User: The target is an exonuclease domain-containing protein from Pseudomonas.

Target sequence: MSADHSKITCFDLEMCCWEDTRQIGEIISFGLCELDLKTGKITREAHHYVKPVTDTVSEFCTQLTGITQRTVNRQGRPLSEVVNSITAKFGTKRPYVCWGEDGDYLARMARRQNFFIPNMVFLNAALLYQLRKRHVGESIGLKRAMASEDLEFEGNAHNALNDSRNMARLIAKSNLI

Starting minibinder: MRLHFTDARIMEQLRLIVAFFEGRQADQDAAGFDRTASEYRRRFRAANREFVAYAKRRLRELS

Folding the sequences together gives this model.
Amino acid sequence: MSADHSKITCFDLEMCCWEDTRQIGEIISFGLCELDLKTGKITREAHHYVKPVTDTVSEFCTQLTGITQRTVNRQGRPLSEVVNSITAKFGTKRPYVCWGEDGDYLARMARRQNFFIPNMVFLNAALLYQLRKRHVGESIGLKRAMASEDLEFEGNAHNALNDSRNMARLIAKSNLI
Amino acid sequence: MRLHFTDARIMEQLRLIVAFFEGRQADQDAAGFDRTASEYRRRFRAANREFVAYAKRRLRELS
């Protein structure tokens, strides 16, 4: 396997969501940052809006994420194009790391839209954090995990790029990966 | 989210992270001739070794 073990790509997704249901809709943004594991520094970043196929961006979703229907209409691209842009920039020789099941969710959305996900390897940092701590039970949210490592969450939650940056800070500080 | 990971999902993640940590350890061992010490490299090497041992034990327990 021609893997690059010196860097990881941290990422987070935002999805359409609604106040009156726990259902999660189509992906509307990606935030990504590349973490150099030798230095603990972020070396690349990207943010992409995704245009949903059938879902609309509710007012609740906008209040939570700051993303409007207008933004996805004007700047959003089809999910397949965004994924291709991501793999072109960050490659497929490094793992893509998320705090939770965002990788599985992306794979499910790709299947719904009948396109192929390139050879992306997904790691769930929330699971790895729990295993590192030898804890059994419920997973810990990113903000709580950061607090446990004496890190203050910086910036606005529910911003995909910002969330990916905070995850990278936790990974570097805690030697999680 | 309240996650109950299936055994299969846990095993998949453990295999992936073990492979990654072992590859990283091998790369560091190959470059280990360079004795310029960074605290990060020393701490990661020790913590990585212990976690890999733990992860392999968990894989045996789940299989």
């Amino acid at each position: 396997m021609s893997a690059d073990h010196s860097k990881i790509t941290c990422f987070d997704l935002e999805m359409c969501c609604w106040e009156d249901t726990r259902q999660i809709g189509e992906i509307i943004s990606f935030g990504l940052c590349e973490l150099d594991l030798k230095t603990g520094k972020i070396t690349r970043e990207a943010h992409h809006y995704v245009k949903p196929v059938t879902d609309t961006v509710s007012e609740f979703c906008t209040q939570l994420t700051g993303i409007t229907q207008r933004t996805v209409n004007r700047q959003g691209r089809p999910l397949s194009e965004v994924v291709n842009s991501i793999t072109a920039k960050f490659g497929t020789k490094r793992p893509y790391v998320c705090w939770g099941e965002d990788g599985d969710y992306l794979a499910r959305m790709a299947r719904r839209q009948n396109f192929f996900i390139p050879n992306m390897v997904f790691l769930n940092a929330a699971l790895l954090y729990q295993l590192r701590k030898r804890h059994v039970g419920e997973s810990i949210g990113l903000k709580r995990a950061m607090a446990s490592e004496d890190l203050e969450f910086e910036g606005n939650a529910h911003n995909a790029l910002n969330d990916s940056r905070n995850m990278a800070r936790l990974i570097a500080k805690s030697n999680l990966i | 989210m309240r996650l109950h990971f299936t055994d299969a999902r846990i095993m998949e993640q453990l295999r992936l992270i073990v492979a990654f940590f072992e590859g990283r350890q091998a790369d560091q061992d190959a470059a280990g001739f360079d004795r310029t010490a960074s605290e990060y490299r020393r701490r990661f090497r020790a913590a990585n070794r212990e976690f890999v041992a733990y992860a392999k034990r968990r894989l045996r327990e789940l299989s």

Advisor: Every structure and outcome here is a computed prediction, with no laboratory measurement behind it.

User: What does the binder substitution L14A do?

Advisor: Leu14, in the binder's first helix, rests against the target's Leu131. With alanine, predicted binding is greatly reduced. The mutant cannot be placed reliably on the target, which suggests that a methyl group is too short to maintain an important hydrophobic contact.

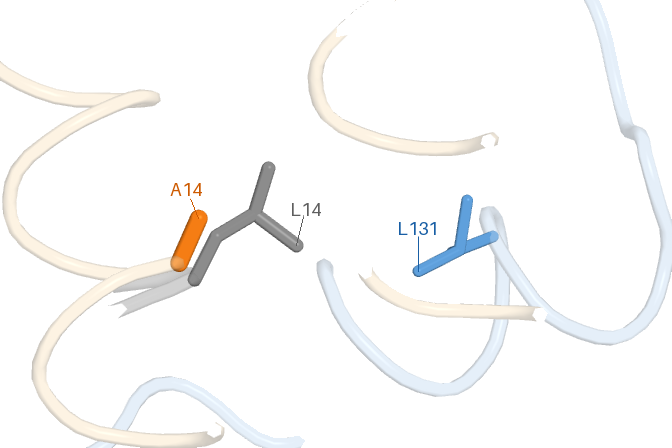
L14A beside the target's Leu131, with the old side chain in gray, the new one in orange and the target in blue. Each close-up shows one of several predicted models, with close polar atoms joined by dashes; only those that persist from model to model count as bonds in the text.

User: What about F51I, in the second helix?

Advisor: The binder's Phe51 lies against the target's Leu131 and Arg132. Predicted binding is reduced. Isoleucine keeps both contacts and adds the target's Leu128, while the binder's Phe21 shifts from Arg132 to Leu128. A flat ring may fit this surface better than a branched side chain.

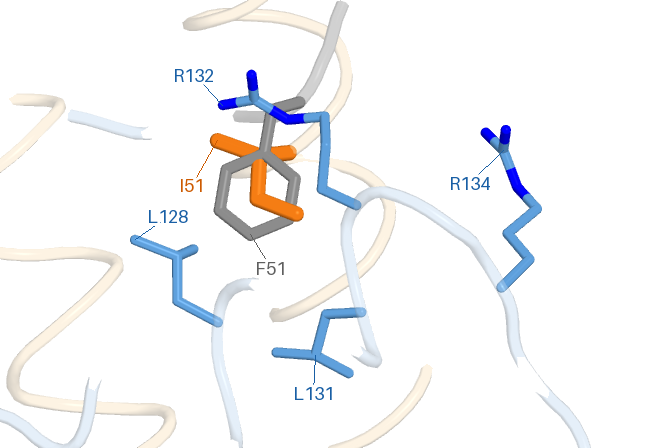
F51I among the target's Leu128, Leu131, Arg132 and Arg134.

User: And R43T?

Advisor: Arg43, in the binder's second helix, hydrogen-bonds to the target's Asn175. The substitution leaves predicted binding essentially unchanged. Threonine makes no lasting contact, so that bond appears dispensable. The parent sequence, the best design so far, is replaced only on improvement and keeps arginine.

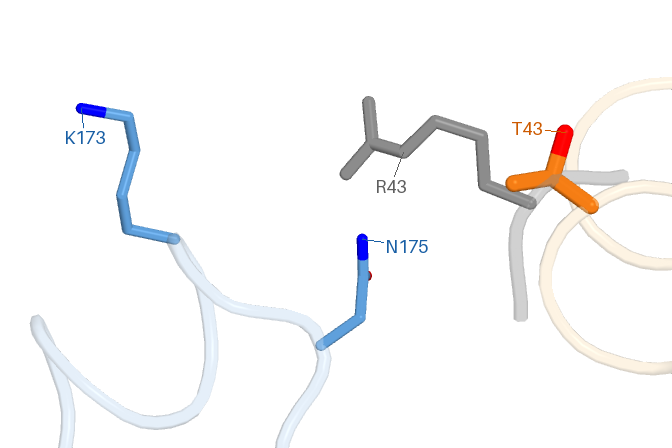
R43T near the target's Lys173 and Asn175.

User: How does F20K fare?

Advisor: Phe20, in the binder's first helix, nestles among the target's His5, Ile8, Leu37, Pro95 and Ile177. Lysine sharply reduces predicted binding, and no dependable bound arrangement emerges. The likely cause is the exchange of an aromatic ring for a charge in a mostly nonpolar pocket.

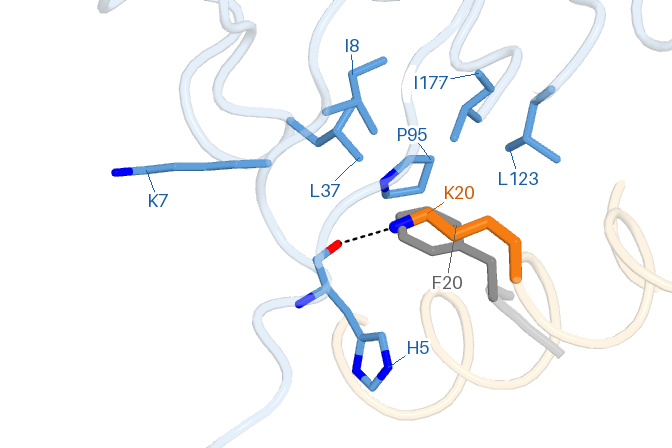
F20K with target residues including His5, Ile8, Leu37, Pro95 and Ile177.

User: And F20G at the same position?

Advisor: This removes the ring that touches those five target residues. Predicted binding is again greatly reduced, with the binder's placement uncertain. Glycine brings no charge, so lost packing is the simplest explanation for both mutants, though glycine may also loosen the helix.

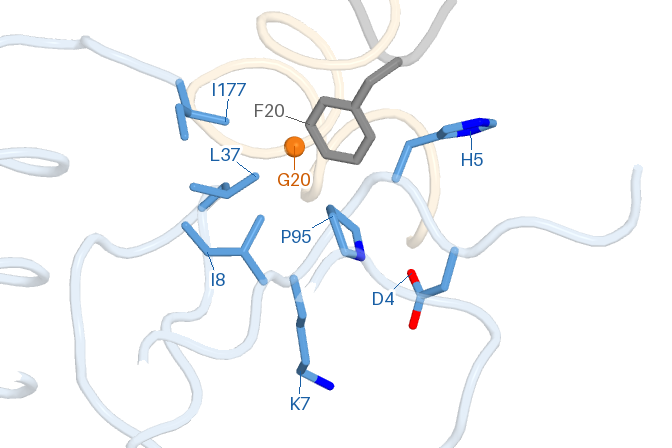
F20G laid onto the parent's pose, near the target's His5, Ile8, Leu37, Pro95 and Ile177.

User: What happens with I10W?

Advisor: Ile10, in the binder's first helix, only grazes the target's Leu127. This mutant has reduced predicted binding. Tryptophan reaches both Leu127 and Leu131 on the target, but the binder's Tyr40 loses its contacts with the target's Leu37 and Lys38. The bulky ring may shift the binder, trading distant packing for local packing.

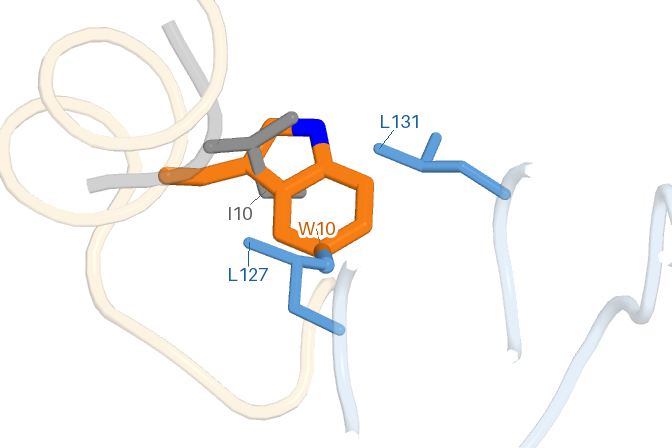
I10W beside the target's Leu127 and Leu131.

User: What does E50D do?

Advisor: Glu50, in the binder's second helix, makes marginal contact with the target's Arg134. Predicted binding stays about the same. Aspartate forms a salt bridge with that arginine, but such pairs often gain little because both charges must give up some surrounding water.

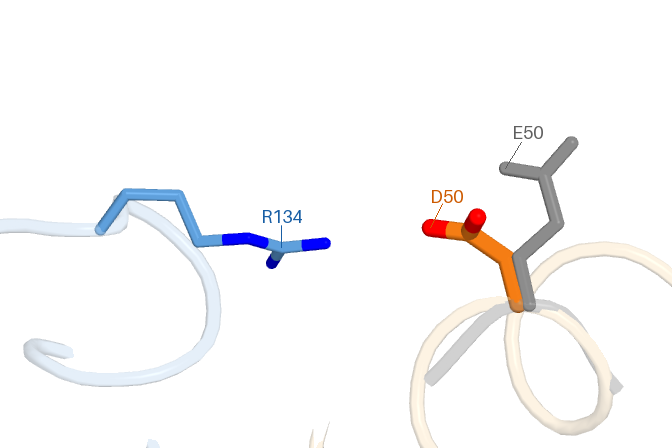
E50D next to the target's Arg134.

User: How about L14F?

Advisor: The parent sequence still has Leu14 against the target's Leu131. Phenylalanine reduces predicted binding. It keeps that contact, while the binder's Phe5 moves from the target's Leu127 to Leu131 and the binder's Ile10 settles against Leu127. The ring seems to force a less favorable arrangement on its neighbors.

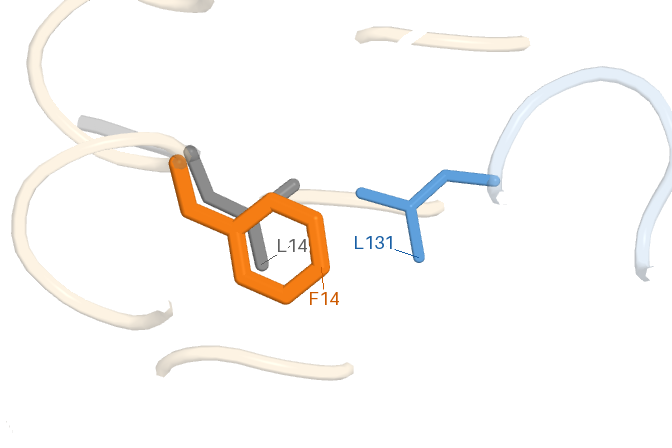
L14F with the target's Leu131.

User: And L14Y?

Advisor: Tyrosine replaces the same leucine facing the target's Leu131, and predicted binding is reduced here too. The new ring touches the target's Leu127 and Leu131, while the binder's Phe44 leaves the target's Ile177. Taken together, alanine appears too small for this position, and the aromatic rings too large or rigid.

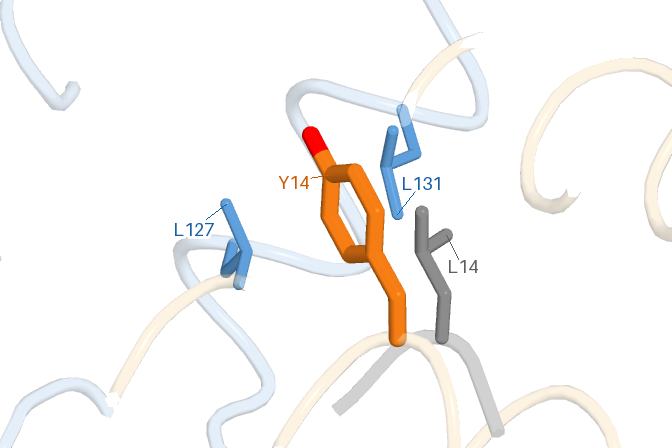
L14Y alongside the target's Leu127 and Leu131.

User: What is the effect of N48W?

Advisor: Asn48, in the binder's second helix, just brushes the target's Arg132. With tryptophan, predicted binding is reduced. The ring finds no stable partner, and the binder loses packing from Phe21 to the target's Arg132 and from Tyr40 to its Leu37 and Lys38. Tryptophan is probably too bulky to settle here.

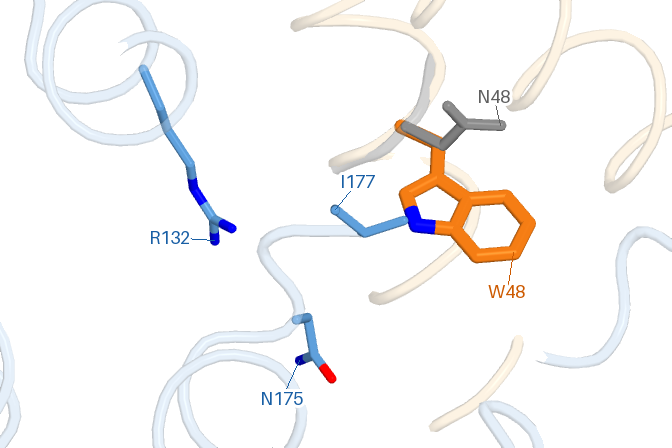
N48W near the target's Arg132, Asn175 and Ile177.

User: What about Q13A?

Advisor: Gln13, in the binder's first helix, hydrogen-bonds to the target's backbone at Phe122 and Asn124 and leans on its Leu123 and Leu127. Predicted binding is strongly reduced, and the mutant has no well-defined position on the target. Glutamine's amide can both donate and accept hydrogen bonds, so it likely anchors the helix to this target strand in a way alanine cannot.

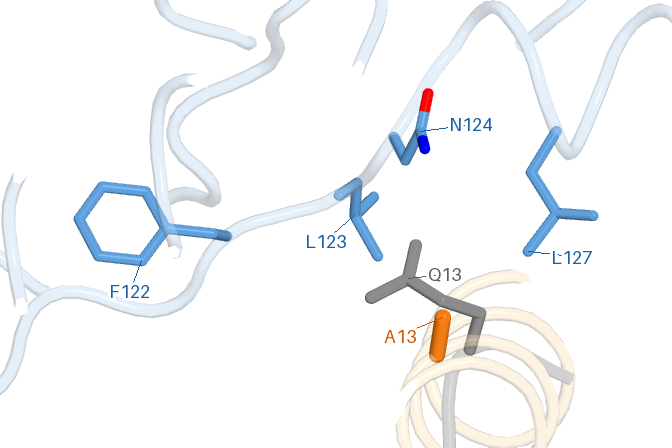
Q13A beside the target's Phe122, Leu123, Asn124 and Leu127.

User: How does D27Q compare with the parent sequence?

Advisor: Asp27, in the binder's first helix, hydrogen-bonds to the target's His5. Predicted binding is effectively unchanged. Glutamine lies against that histidine and bonds to its backbone, so one polar contact seems to stand in for another. Aspartate stays.

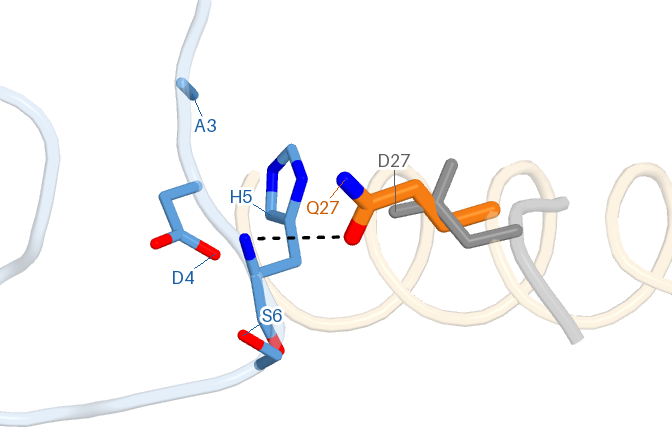
D27Q with the target's Ala3, Asp4, His5 and Ser6.

User: And F44Q?

Advisor: Phe44, in the binder's second helix, sits against the target's Ile177. Glutamine greatly improves predicted binding, and this mutant becomes the parent sequence. Gln44 rests against the target's Asn175, and two hydrogen bonds appear elsewhere: from the binder's Asn48 to that same asparagine, and from the binder's Arg24 to the backbone of the target's His5.

The binder's Phe21, Arg24 and Tyr40 each lose a packing contact. A slimmer, polar side chain may suit this target loop better and let the helices settle where hydrogen bonds outweigh those losses.

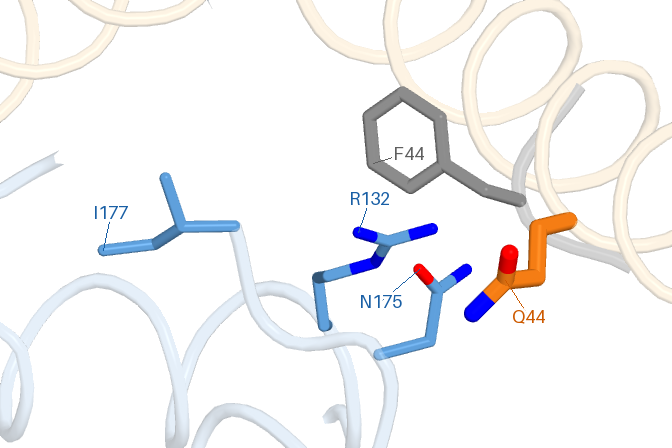
F44Q among the target's Arg132, Asn175 and Ile177.

User: What does G23Q do on that background?

Advisor: Gly23, in the binder's first helix, hydrogen-bonds through its backbone to the target's His5. Predicted binding is about unchanged, so glycine stays. Glutamine adds packing against that histidine, but the binder's Arg24 and Ala47 lose hydrogen bonds to the target's Ile177 and Arg132, respectively. The gains and losses may cancel.

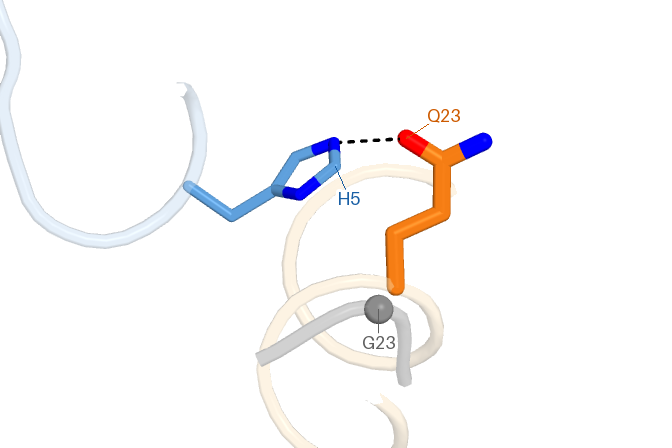
G23Q next to the target's His5.

User: What happens with N48H?

Advisor: In the current parent sequence, Asn48 hydrogen-bonds to the target's Arg132 and Asn175. Predicted binding is improved, and the substitution is carried forward. Histidine bonds to the target's backbone at Asn175 and Ile177 and also presses against Ile177, while the binder's Ile10, Arg24 and Tyr40 gain packing.

Its compact polar ring plausibly fits where tryptophan does not, although the tryptophan mutant lacks F44Q, so the comparison is imperfect.

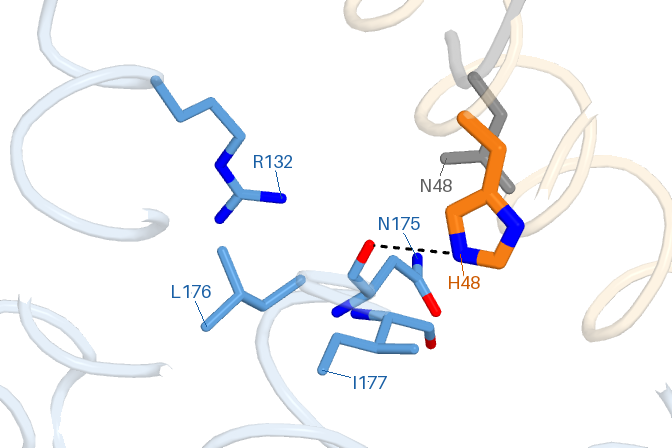
N48H with the target's Arg132, Asn175, Leu176 and Ile177.

User: How about E50R?

Advisor: The binder's Glu50 still scarcely reaches the target's Arg134. Reversing the charge leaves predicted binding much the same, and glutamate is kept. The new arginine has no persistent target contact. Together with E50D, this suggests that charge here matters little.

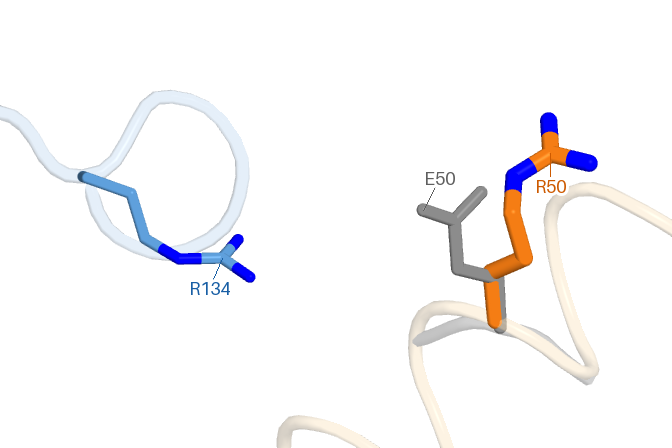
E50R near the target's Arg134.

User: And R57K?

Advisor: Arg57, in the binder's second helix, lies close to another positive charge, the target's Arg134. With lysine, predicted binding is essentially unchanged, so the parent sequence stands. Lysine does not consistently touch the target, and any repulsion it relieves is probably weak.

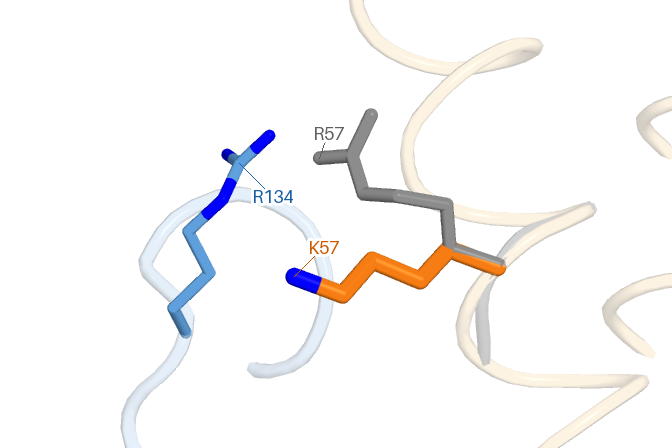
R57K and the target's Arg134.

User: Which design is best overall?

Advisor: F44Q+N48H, whose predicted binding is greatly improved over the start.

Its sequence: MRLHFTDARIMEQLRLIVAFFEGRQADQDAAGFDRTASEYRRRQRAAHREFVAYAKRRLRELS

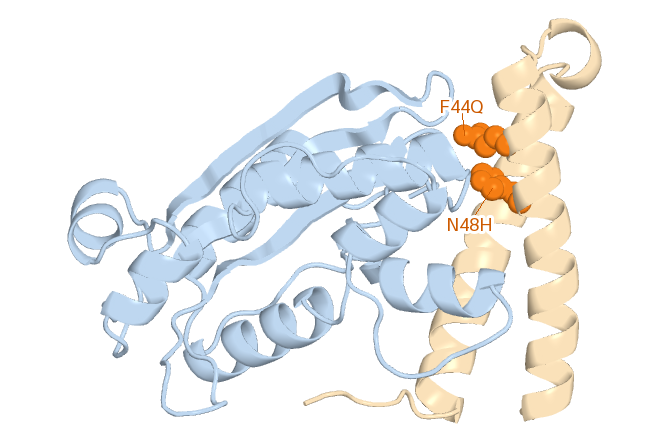
The whole final complex, with the target in pale blue, the binder in pale orange and the F44Q+N48H side chains as orange spheres.

User: What does this target want from a binder?

Advisor: The predictions favor three anchors on the binder's first helix. Gln13 supplies an amide for the target's backbone at Phe122 and Asn124, Leu14 a medium aliphatic side chain for its Leu131, and Phe20 an aromatic ring for the pocket around its Ile8, Leu37, Pro95 and Ile177.

On the second helix, they favor polar Gln44 and His48 facing the target's loop at Asn175 and Ile177, and the ring of Phe51 over the target's Leu131 and Arg132. Binder positions 23, 27, 43, 50 and 57 tolerate the substitutions tried, without benefit.

The predictions argue against trimming any anchor, putting lysine at binder position 20 or isoleucine at 51, and adding aromatic bulk at 14 or tryptophan at 10 or 48. An added contact does not by itself improve predicted binding, so each side chain is best judged by how the whole interface settles around it.